# Designing a minibinder against a CesT family chaperone

The target is a CesT family type III secretion system chaperone from an unclassified Hydrogenophaga, and the sequence may cover just one domain of it.

Target sequence: MRYAALMHKLFEQTQLDNCQGTARTPHFEVDGTIVGLIPKGDSGLVMYVDLGHQPGNEIQLLEYNARANDEVSGCFVVVPNSGKVAYRFDVPLDALERTPSLPAWLQARVNQARTALASA

Starting binder, 64 residues: SLEPFVRAAYRYFMGAREPEDEPIDEAYMERTIAAAKEFMKRLGVTSEEDLEEFERQFKELVYQ

Predicted starting complex, target first:
Amino acid sequence: MRYAALMHKLFEQTQLDNCQGTARTPHFEVDGTIVGLIPKGDSGLVMYVDLGHQPGNEIQLLEYNARANDEVSGCFVVVPNSGKVAYRFDVPLDALERTPSLPAWLQARVNQARTALASA
Amino acid sequence: SLEPFVRAAYRYFMGAREPEDEPIDEAYMERTIAAAKEFMKRLGVTSEEDLEEFERQFKELVYQ
């Protein structure tokens, strides 16, 4: 399966610990931030970057989501059980298969999520 | 058009749900819609007609 092969490659390149707290959404740490990756269909992947609680920011996050129309820019989501906010990327697997450095890719996505939050 | 705002709210409130999650109960949906409408009002969508249409479109996305 392409997702499993990609996750094995990612763990090999990054030496990341896998968090078992949610059996369906494994979590690991990148640059001090919790990241989750899950399969989406047979050709995609969803990445969640944990941004923590964002009290008082809900309107700005929703305005950002309304303007964010392409798949690369992502969007803010709220986690129902905790009320924490994450930034969601929907990523085609073939794009990740062509990425020369998965650790650099992960760092860039975390940076992008942080920039989106700062600009919201 | 309400569509960008409906989509934005749908992604925010529903975007972390997984397919195996339990069905959405009515109380959770009522609280979610109330919260989403409050955000719409703060964004300037204040007419009752627009808020009712927002709710209809939001439910359509959730339940399709």
């Amino acid at each position: 399966m392409r997702y499993a092969a990609l996750m094995h490659k990612l763990f090999e390149q990054t030496q990341l610990d896998n968090c078992q707290g949610t059996a369906r959404t494994p979590h690991f740490e990148v640059d001090g931030t919790i990241v989750g990756l899950i399969p989406k269909g047979d050709s995609g992947l969803v990445m969640y970057v944990d941004l923590g609680h964002q009290p008082g920011n809900e309107i700005q996050l929703l305005e950002y989501n309304a303007r964010a129309n392409d798949e690369v820019s992502g969007c803010f989501v709220v986690v129902p059980n905790s009320g924490k906010v994450a930034y969601r990327f929907d990523v085609p697997l073939d794009a990740l298969e062509r990425t020369p450095s998965l650790p650099a890719w992960l760092q860039a996505r975390v940076n992008q999520a942080r920039t989106a939050l700062a600009s919201a | 058009s309400l569509e960008p705002f409906v989509r934005a709210a749908y992604r925010y409130f529903m975007g972390a749900r997984e397919p195996e999650d339990e069905p959405i109960d009515e109380a959770y949906m009522e609280r979610t819609i109330a919260a989403a409408k409050e955000f719409m009002k703060r964004l300037g969508v204040t007419s009752e007609e627009d808020l009712e249409e927002f709710e209809r479109q939001f439910k359509e996305l959730v339940y399709q």

Every structure and every effect on binding described here is computed, and none has been measured.

## The binder's two helices

What does A8K do in the binder's first helix? The calculation strongly disfavors it against the starting design. Binder Ala8 rests against target Asn65 and Ala66, with a backbone hydrogen bond to Asn65. With lysine there, the binder has no reliable predicted placement. A likely reason is that the helix sits too close to the target to fit a long, charged side chain in place of a methyl group.

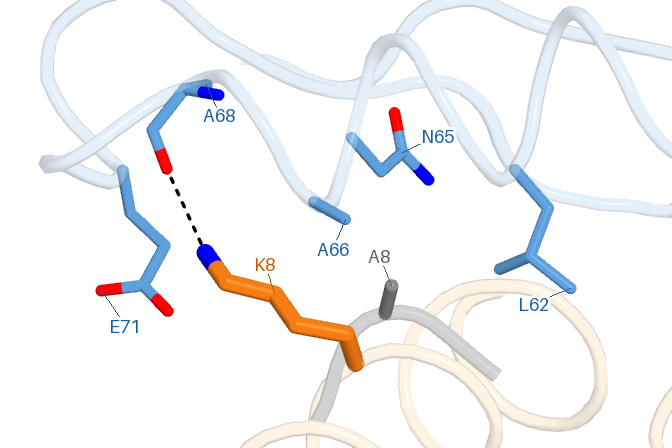
A8K near target Leu62, Asn65 and Ala66, with the old side chain in gray, the new one in orange and target residues in blue. These views use one predicted model apiece and draw its polar contacts as dashes; a bond that most other predictions lack is treated as absent in the text.

How does R42F fare in the second helix? It is expected to hurt badly, so the starting design remains the running best. Binder Arg42 lies against target Ile59, which might seem a natural partner for phenylalanine, yet no convincing complex emerges. Arginine may suit this spot because its flexible stem can cover Ile59 while its charged tip stays in water, near the acidic target Glu63.

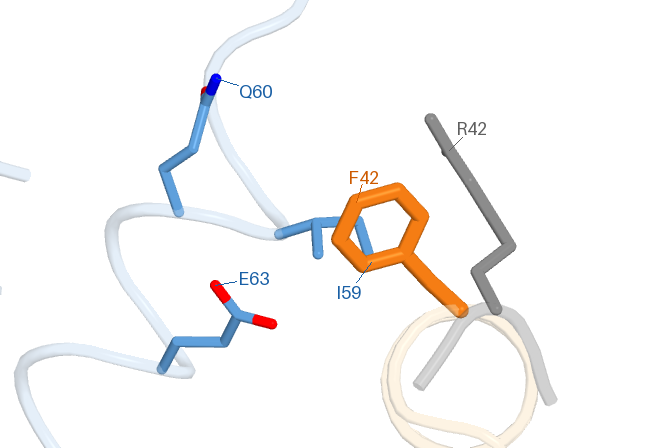
R42F, overlaid on the earlier design's pose, beside target Ile59, Gln60 and Glu63.

## The rim of the interface

What comes of E18S+Y28M? The pair is favored by the calculation and becomes the running best, so both mutations carry forward. Binder Glu18, in the loop, only grazes target Ile38, and binder Tyr28, in the second helix, only grazes target Pro80. Neither Ser18 nor Met28 holds a steady contact in this design. The contacts do not explain the gain, and neither mutation can be credited alone.

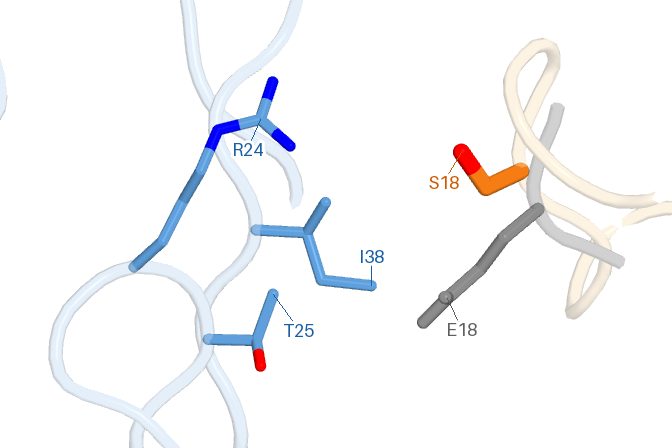
E18S with target Arg24, Thr25 and Ile38.

## Along the target's helix and strand

What happens with Y12K? This design is heavily disfavored relative to the running best. Binder Tyr12 nestles among Leu61 and Leu62 on a target helix and Phe76, Val77 and Val78 on a target strand, and its backbone hydrogen-bonds to that of Val78. The lysine version cannot be placed with confidence. Presumably this nonpolar patch needs a broad ring to cover it and has little to offer a buried charge.

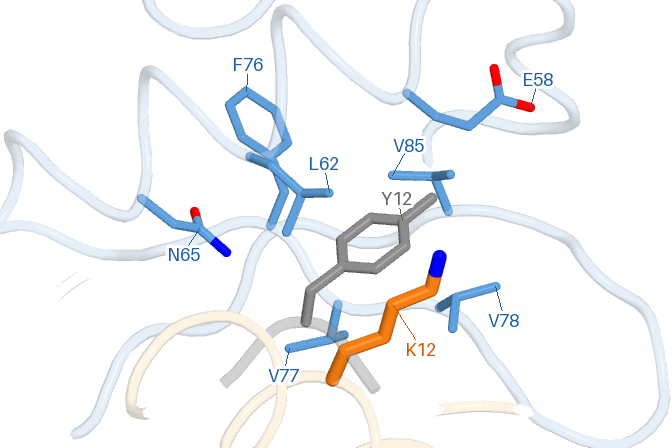
Y12K, overlaid on the earlier design's pose, among target Leu62, Phe76, Val77 and Val78.

Where does A8G+F39R leave the binder? Its predicted standing is about the same, and the running best is kept. Binder Gly8 retains the backbone hydrogen bond to target Asn65 but gives up alanine's packing. Binder Phe39 lies against target Glu58, Ile59 and Leu62, whereas Arg39 meets Ile59 and Glu63.

Contacts shift elsewhere too. Binder Leu43 leaves target Ile59 and Glu63, while binder Ala16, Arg17 and Met28 reach target Tyr48, Pro80 and Val78, respectively. Gains and losses may cancel, though the effects of the two mutations cannot be separated.

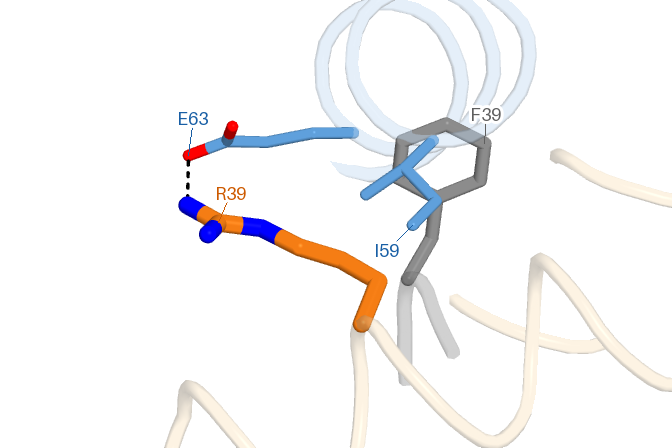
F39R beside target Ile59 and Glu63, with the old binder overlaid on the new pose.

What about A16G, at the start of the binder's loop? The calculation is indifferent, and alanine stays. The methyl group of binder Ala16 touches target Val77 and Val79, while Gly16 merely brushes Tyr48, Val77, Val78 and Pro80. Binder Arg17 gains a contact with target Pro80, which may make up for the lost packing, or the methyl may simply contribute little.

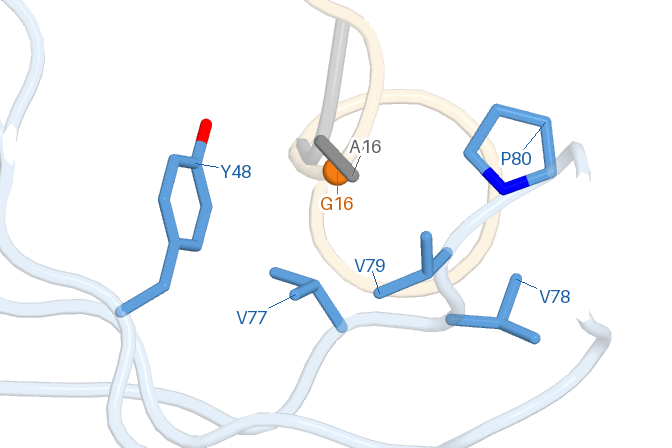
A16G with target Tyr48 and the stretch from Val77 to Pro80.

## The flanks of the binder's helices

How does R11K+L43I compare with the running best? It is expected to neither help nor hurt, and is not carried forward. Binder Lys11 keeps arginine's contact with target Cys75 and adds a salt bridge to Asp70. Binder Ile43 still touches target Ile59 but loses leucine's contact with Glu63, and binder Phe39 parts from target Glu58. Salt bridges exposed to water often bring little net benefit, which could be the case here.

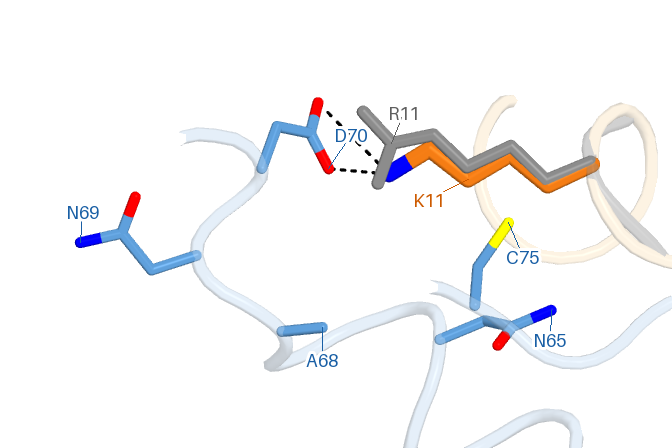
R11K near target Asp70 and Cys75.

What is the effect of R42Y? It is disfavored by the calculation. Binder Tyr42 lies on target Ile59 as arginine does, but its neighbors suffer: binder Phe39 loses target Glu58, and binder Leu43 loses target Ile59. Binder Tyr12 does pick up Glu58. Since phenylalanine and tyrosine both fare poorly at position 42, a rigid, uncharged ring seems a poor substitute for arginine, even when it touches the same target residue.

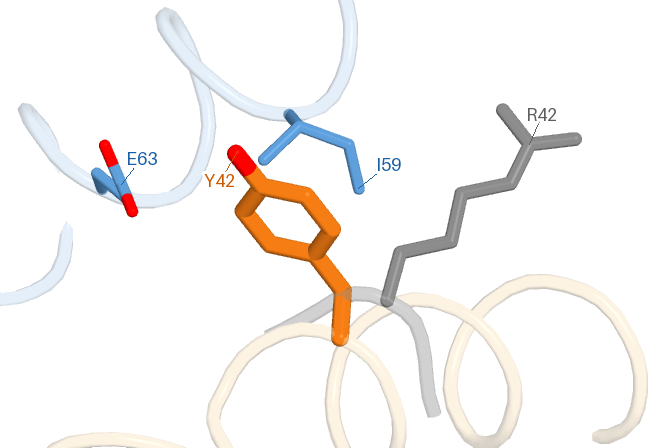
R42Y next to target Ile59 and Glu63.

## The first helix's contact face

How is A8S received? It comes out level in the calculation, so Ala8 remains. Binder Ser8 keeps the packing against target Asn65 and Ala66, and a hydrogen bond to the backbone of target Leu62 replaces the one to Asn65. Taken with the lysine and glycine designs, this suggests that small size matters more here than a particular hydrogen bond.

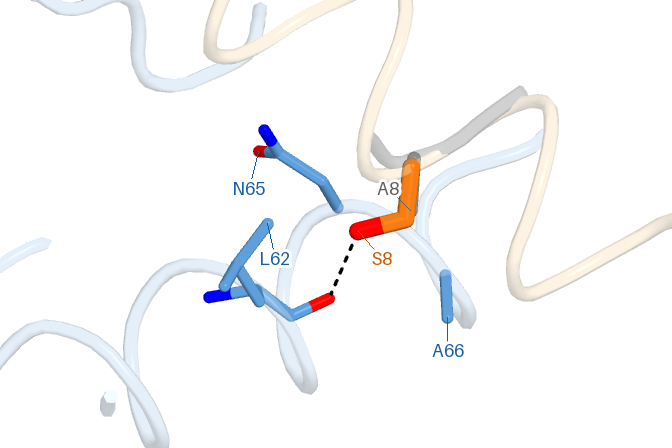
A8S with target Leu62, Asn65 and Ala66.

What does the calculation make of R11M+Y12E? It strongly disfavors the pair. In the running best, binder Arg11 leans on target Cys75 and binder Tyr12 covers the patch around target Leu62 and Phe76. After the mutations, no dependable binding arrangement is found. Putting a carboxylate against that nonpolar surface is the likelier cause, given the result for Y12K, but a contribution from Met11 cannot be excluded.

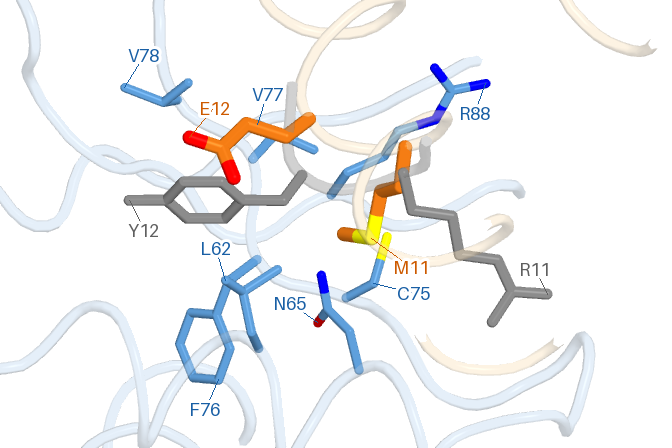
R11M+Y12E, overlaid on the earlier design's pose, near target Leu62, Cys75, Phe76, Val77 and Val78.

## Where the second helix meets the target's helix

What follows from F39V? It is expected to help greatly, and it joins E18S+Y28M in the running best. Binder Val39 keeps phenylalanine's contacts with target Ile59 and Leu62, and touches Glu63 in place of Glu58. Binder Ala35 now reaches target Glu58, binder Met28 settles on target Val78, and binder Arg17 meets target Pro80. Binder Leu43 lets go of target Ile59 and Glu63.

A smaller nonpolar side chain plausibly lets the whole binder seat itself better. Some of the same contacts appear with A8G+F39R without any predicted gain, however, so they are unlikely to be the full explanation.

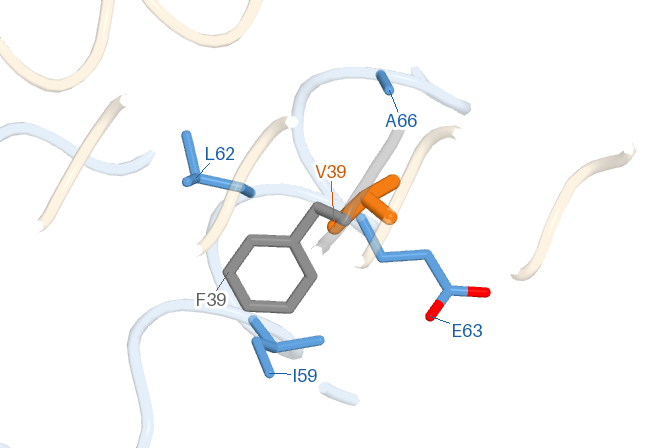
F39V beside target Ile59, Leu62 and Glu63, with the old binder overlaid on the new pose.

How does D21E+A35I do on this new background? The predicted result is essentially unchanged, and neither mutation is kept. Binder Ile35 adds target Leu62 to alanine's contacts with Glu58 and Ile59, and binder Leu43 regains target Glu63. In the loop, binder Asp21 touches target Pro80, while Glu21 has no lasting partner. The extra packing may be worth little, or the loop change may offset it.

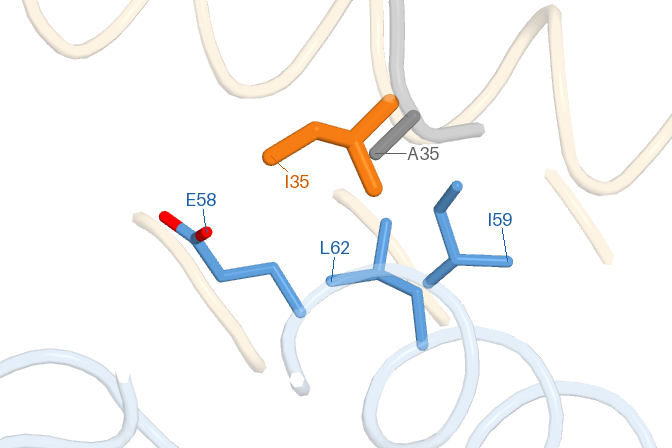
A35I against target Glu58, Ile59 and Leu62.

And what of V39A? The calculation has no real preference, so valine stays. Binder Ala39 loses target Ile59 but holds Leu62 and Glu63, and binder Arg42 and Leu43 both gain contact with Glu63. That alanine matches valine suggests the benefit of F39V comes mostly from removing the bulky ring, with valine's particular shape mattering less.

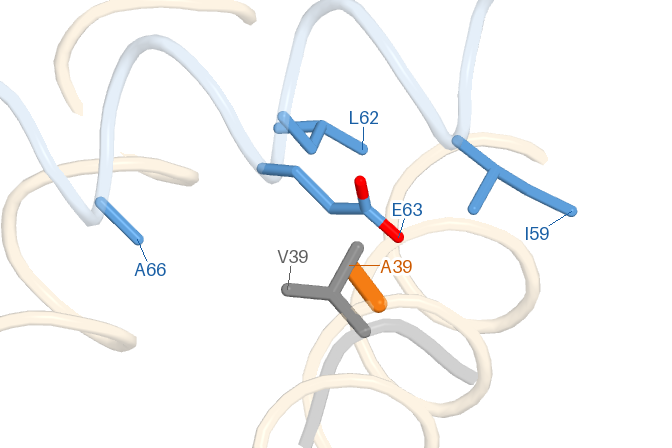
V39A with target Ile59, Leu62, Glu63 and Ala66.

## The first helix and the adjoining loop

What does G15E+A16Q bring? It is expected to hurt. Binder Gly15 makes backbone hydrogen bonds to target Tyr48 and Arg88; Glu15 keeps them and adds packing and a salt bridge with Arg88. Binder Ala16 touches target Tyr48, Val77 and Val79; Gln16 extends this to Val78 and Pro80 and hydrogen-bonds to Tyr48.

These richer contacts do not account for the loss. Glycine at the end of a helix often adopts a backbone shape that strains other residues, and burying polar groups costs them their contact with water. Either could matter, since the two mutations arrive together.

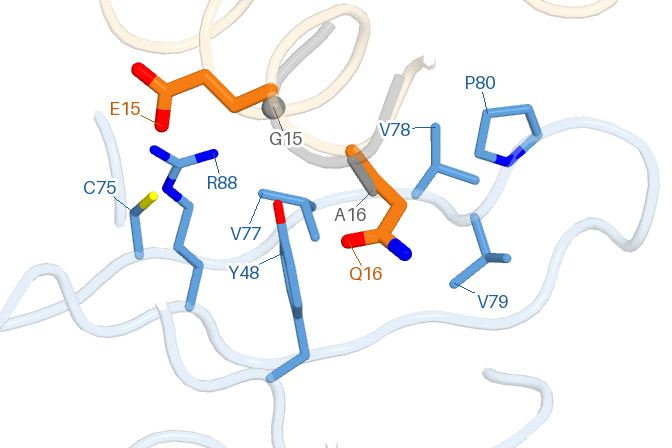
G15E+A16Q near target Tyr48, Val77, Val79, Pro80 and Arg88.

Where does A8S+F13Y land? It is computed to be on a par with the running best, which stays as it is. Binder Ser8 again hydrogen-bonds to the backbone of target Leu62 while keeping alanine's packing on Asn65 and Ala66. Binder residue 13 only skims target Val78 as either phenylalanine or tyrosine, so the added hydroxyl probably has little to do. Binder Glu22 also picks up target Pro80.

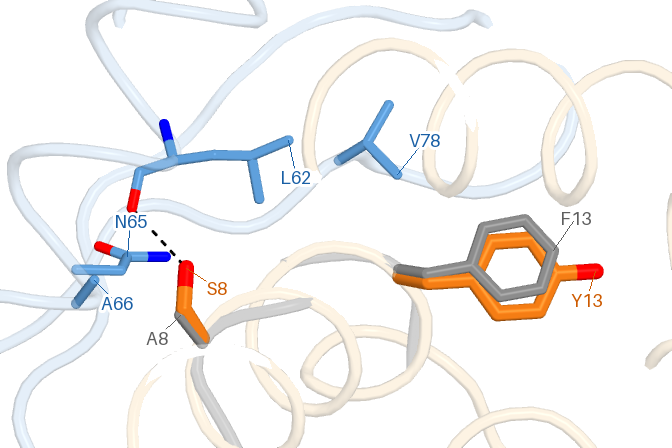
A8S+F13Y with target Leu62, Asn65, Ala66 and Val78.

How does D21L play out? It is neutral in the calculation and is not adopted. Binder Asp21 rests against target Pro80, but Leu21 finds no stable contact, and neighboring binder Glu22 touches the proline instead. The loop appears able to meet Pro80 in more than one way.

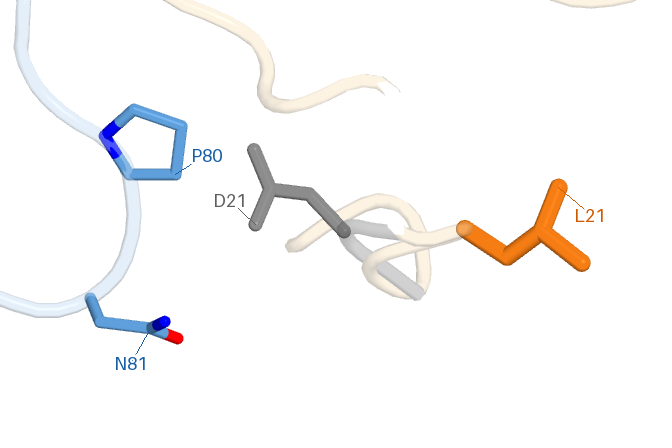
D21L near target Pro80 and Asn81.

## The whole interface

The best design overall carries E18S+Y28M+F39V. The calculation strongly favors it over the starting design and predicts its interface with confidence.

Final sequence: SLEPFVRAAYRYFMGARSPEDEPIDEAMMERTIAAAKEVMKRLGVTSEEDLEEFERQFKELVYQ

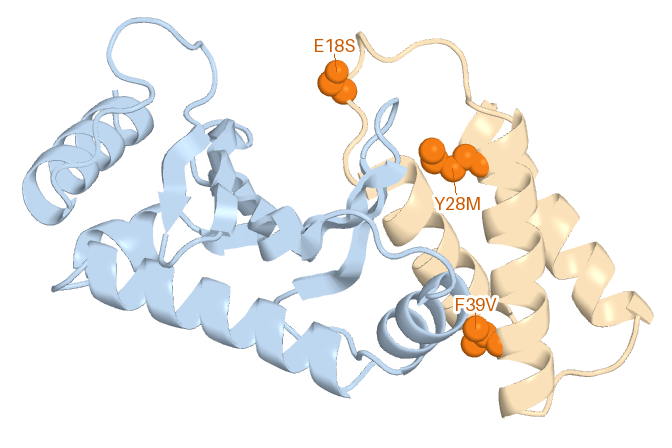
The final complex, with the target in pale blue, the binder in pale orange and the side chains that differ from the start as orange spheres.

The predictions favor a binder that covers the target's nonpolar patch of Leu61, Leu62, Phe76, Val77 and Val78 with Tyr12, whose backbone also pairs with Val78. Both designs that put a charge at position 12 are strongly disfavored. Binder position 8 should stay small, as alanine or serine, against target Asn65 and Ala66. Gly15 followed by a small residue is the preferred way to pass target Tyr48 and Arg88.

On the binder's second helix, the predictions favor valine or alanine over phenylalanine at position 39, facing target Leu62 and Glu63, and arginine over an aromatic ring at position 42, beside target Ile59. Ser18 and Met28 are favored as a pair, for unclear reasons, while binder positions 11, 13, 21, 35 and 43 tolerate at least some change. The main things to avoid are charge on the nonpolar patch and bulk where the binder approaches closely. Added hydrogen bonds and salt bridges bring no predicted gain in these designs, and the largest predicted improvement comes from making a side chain smaller.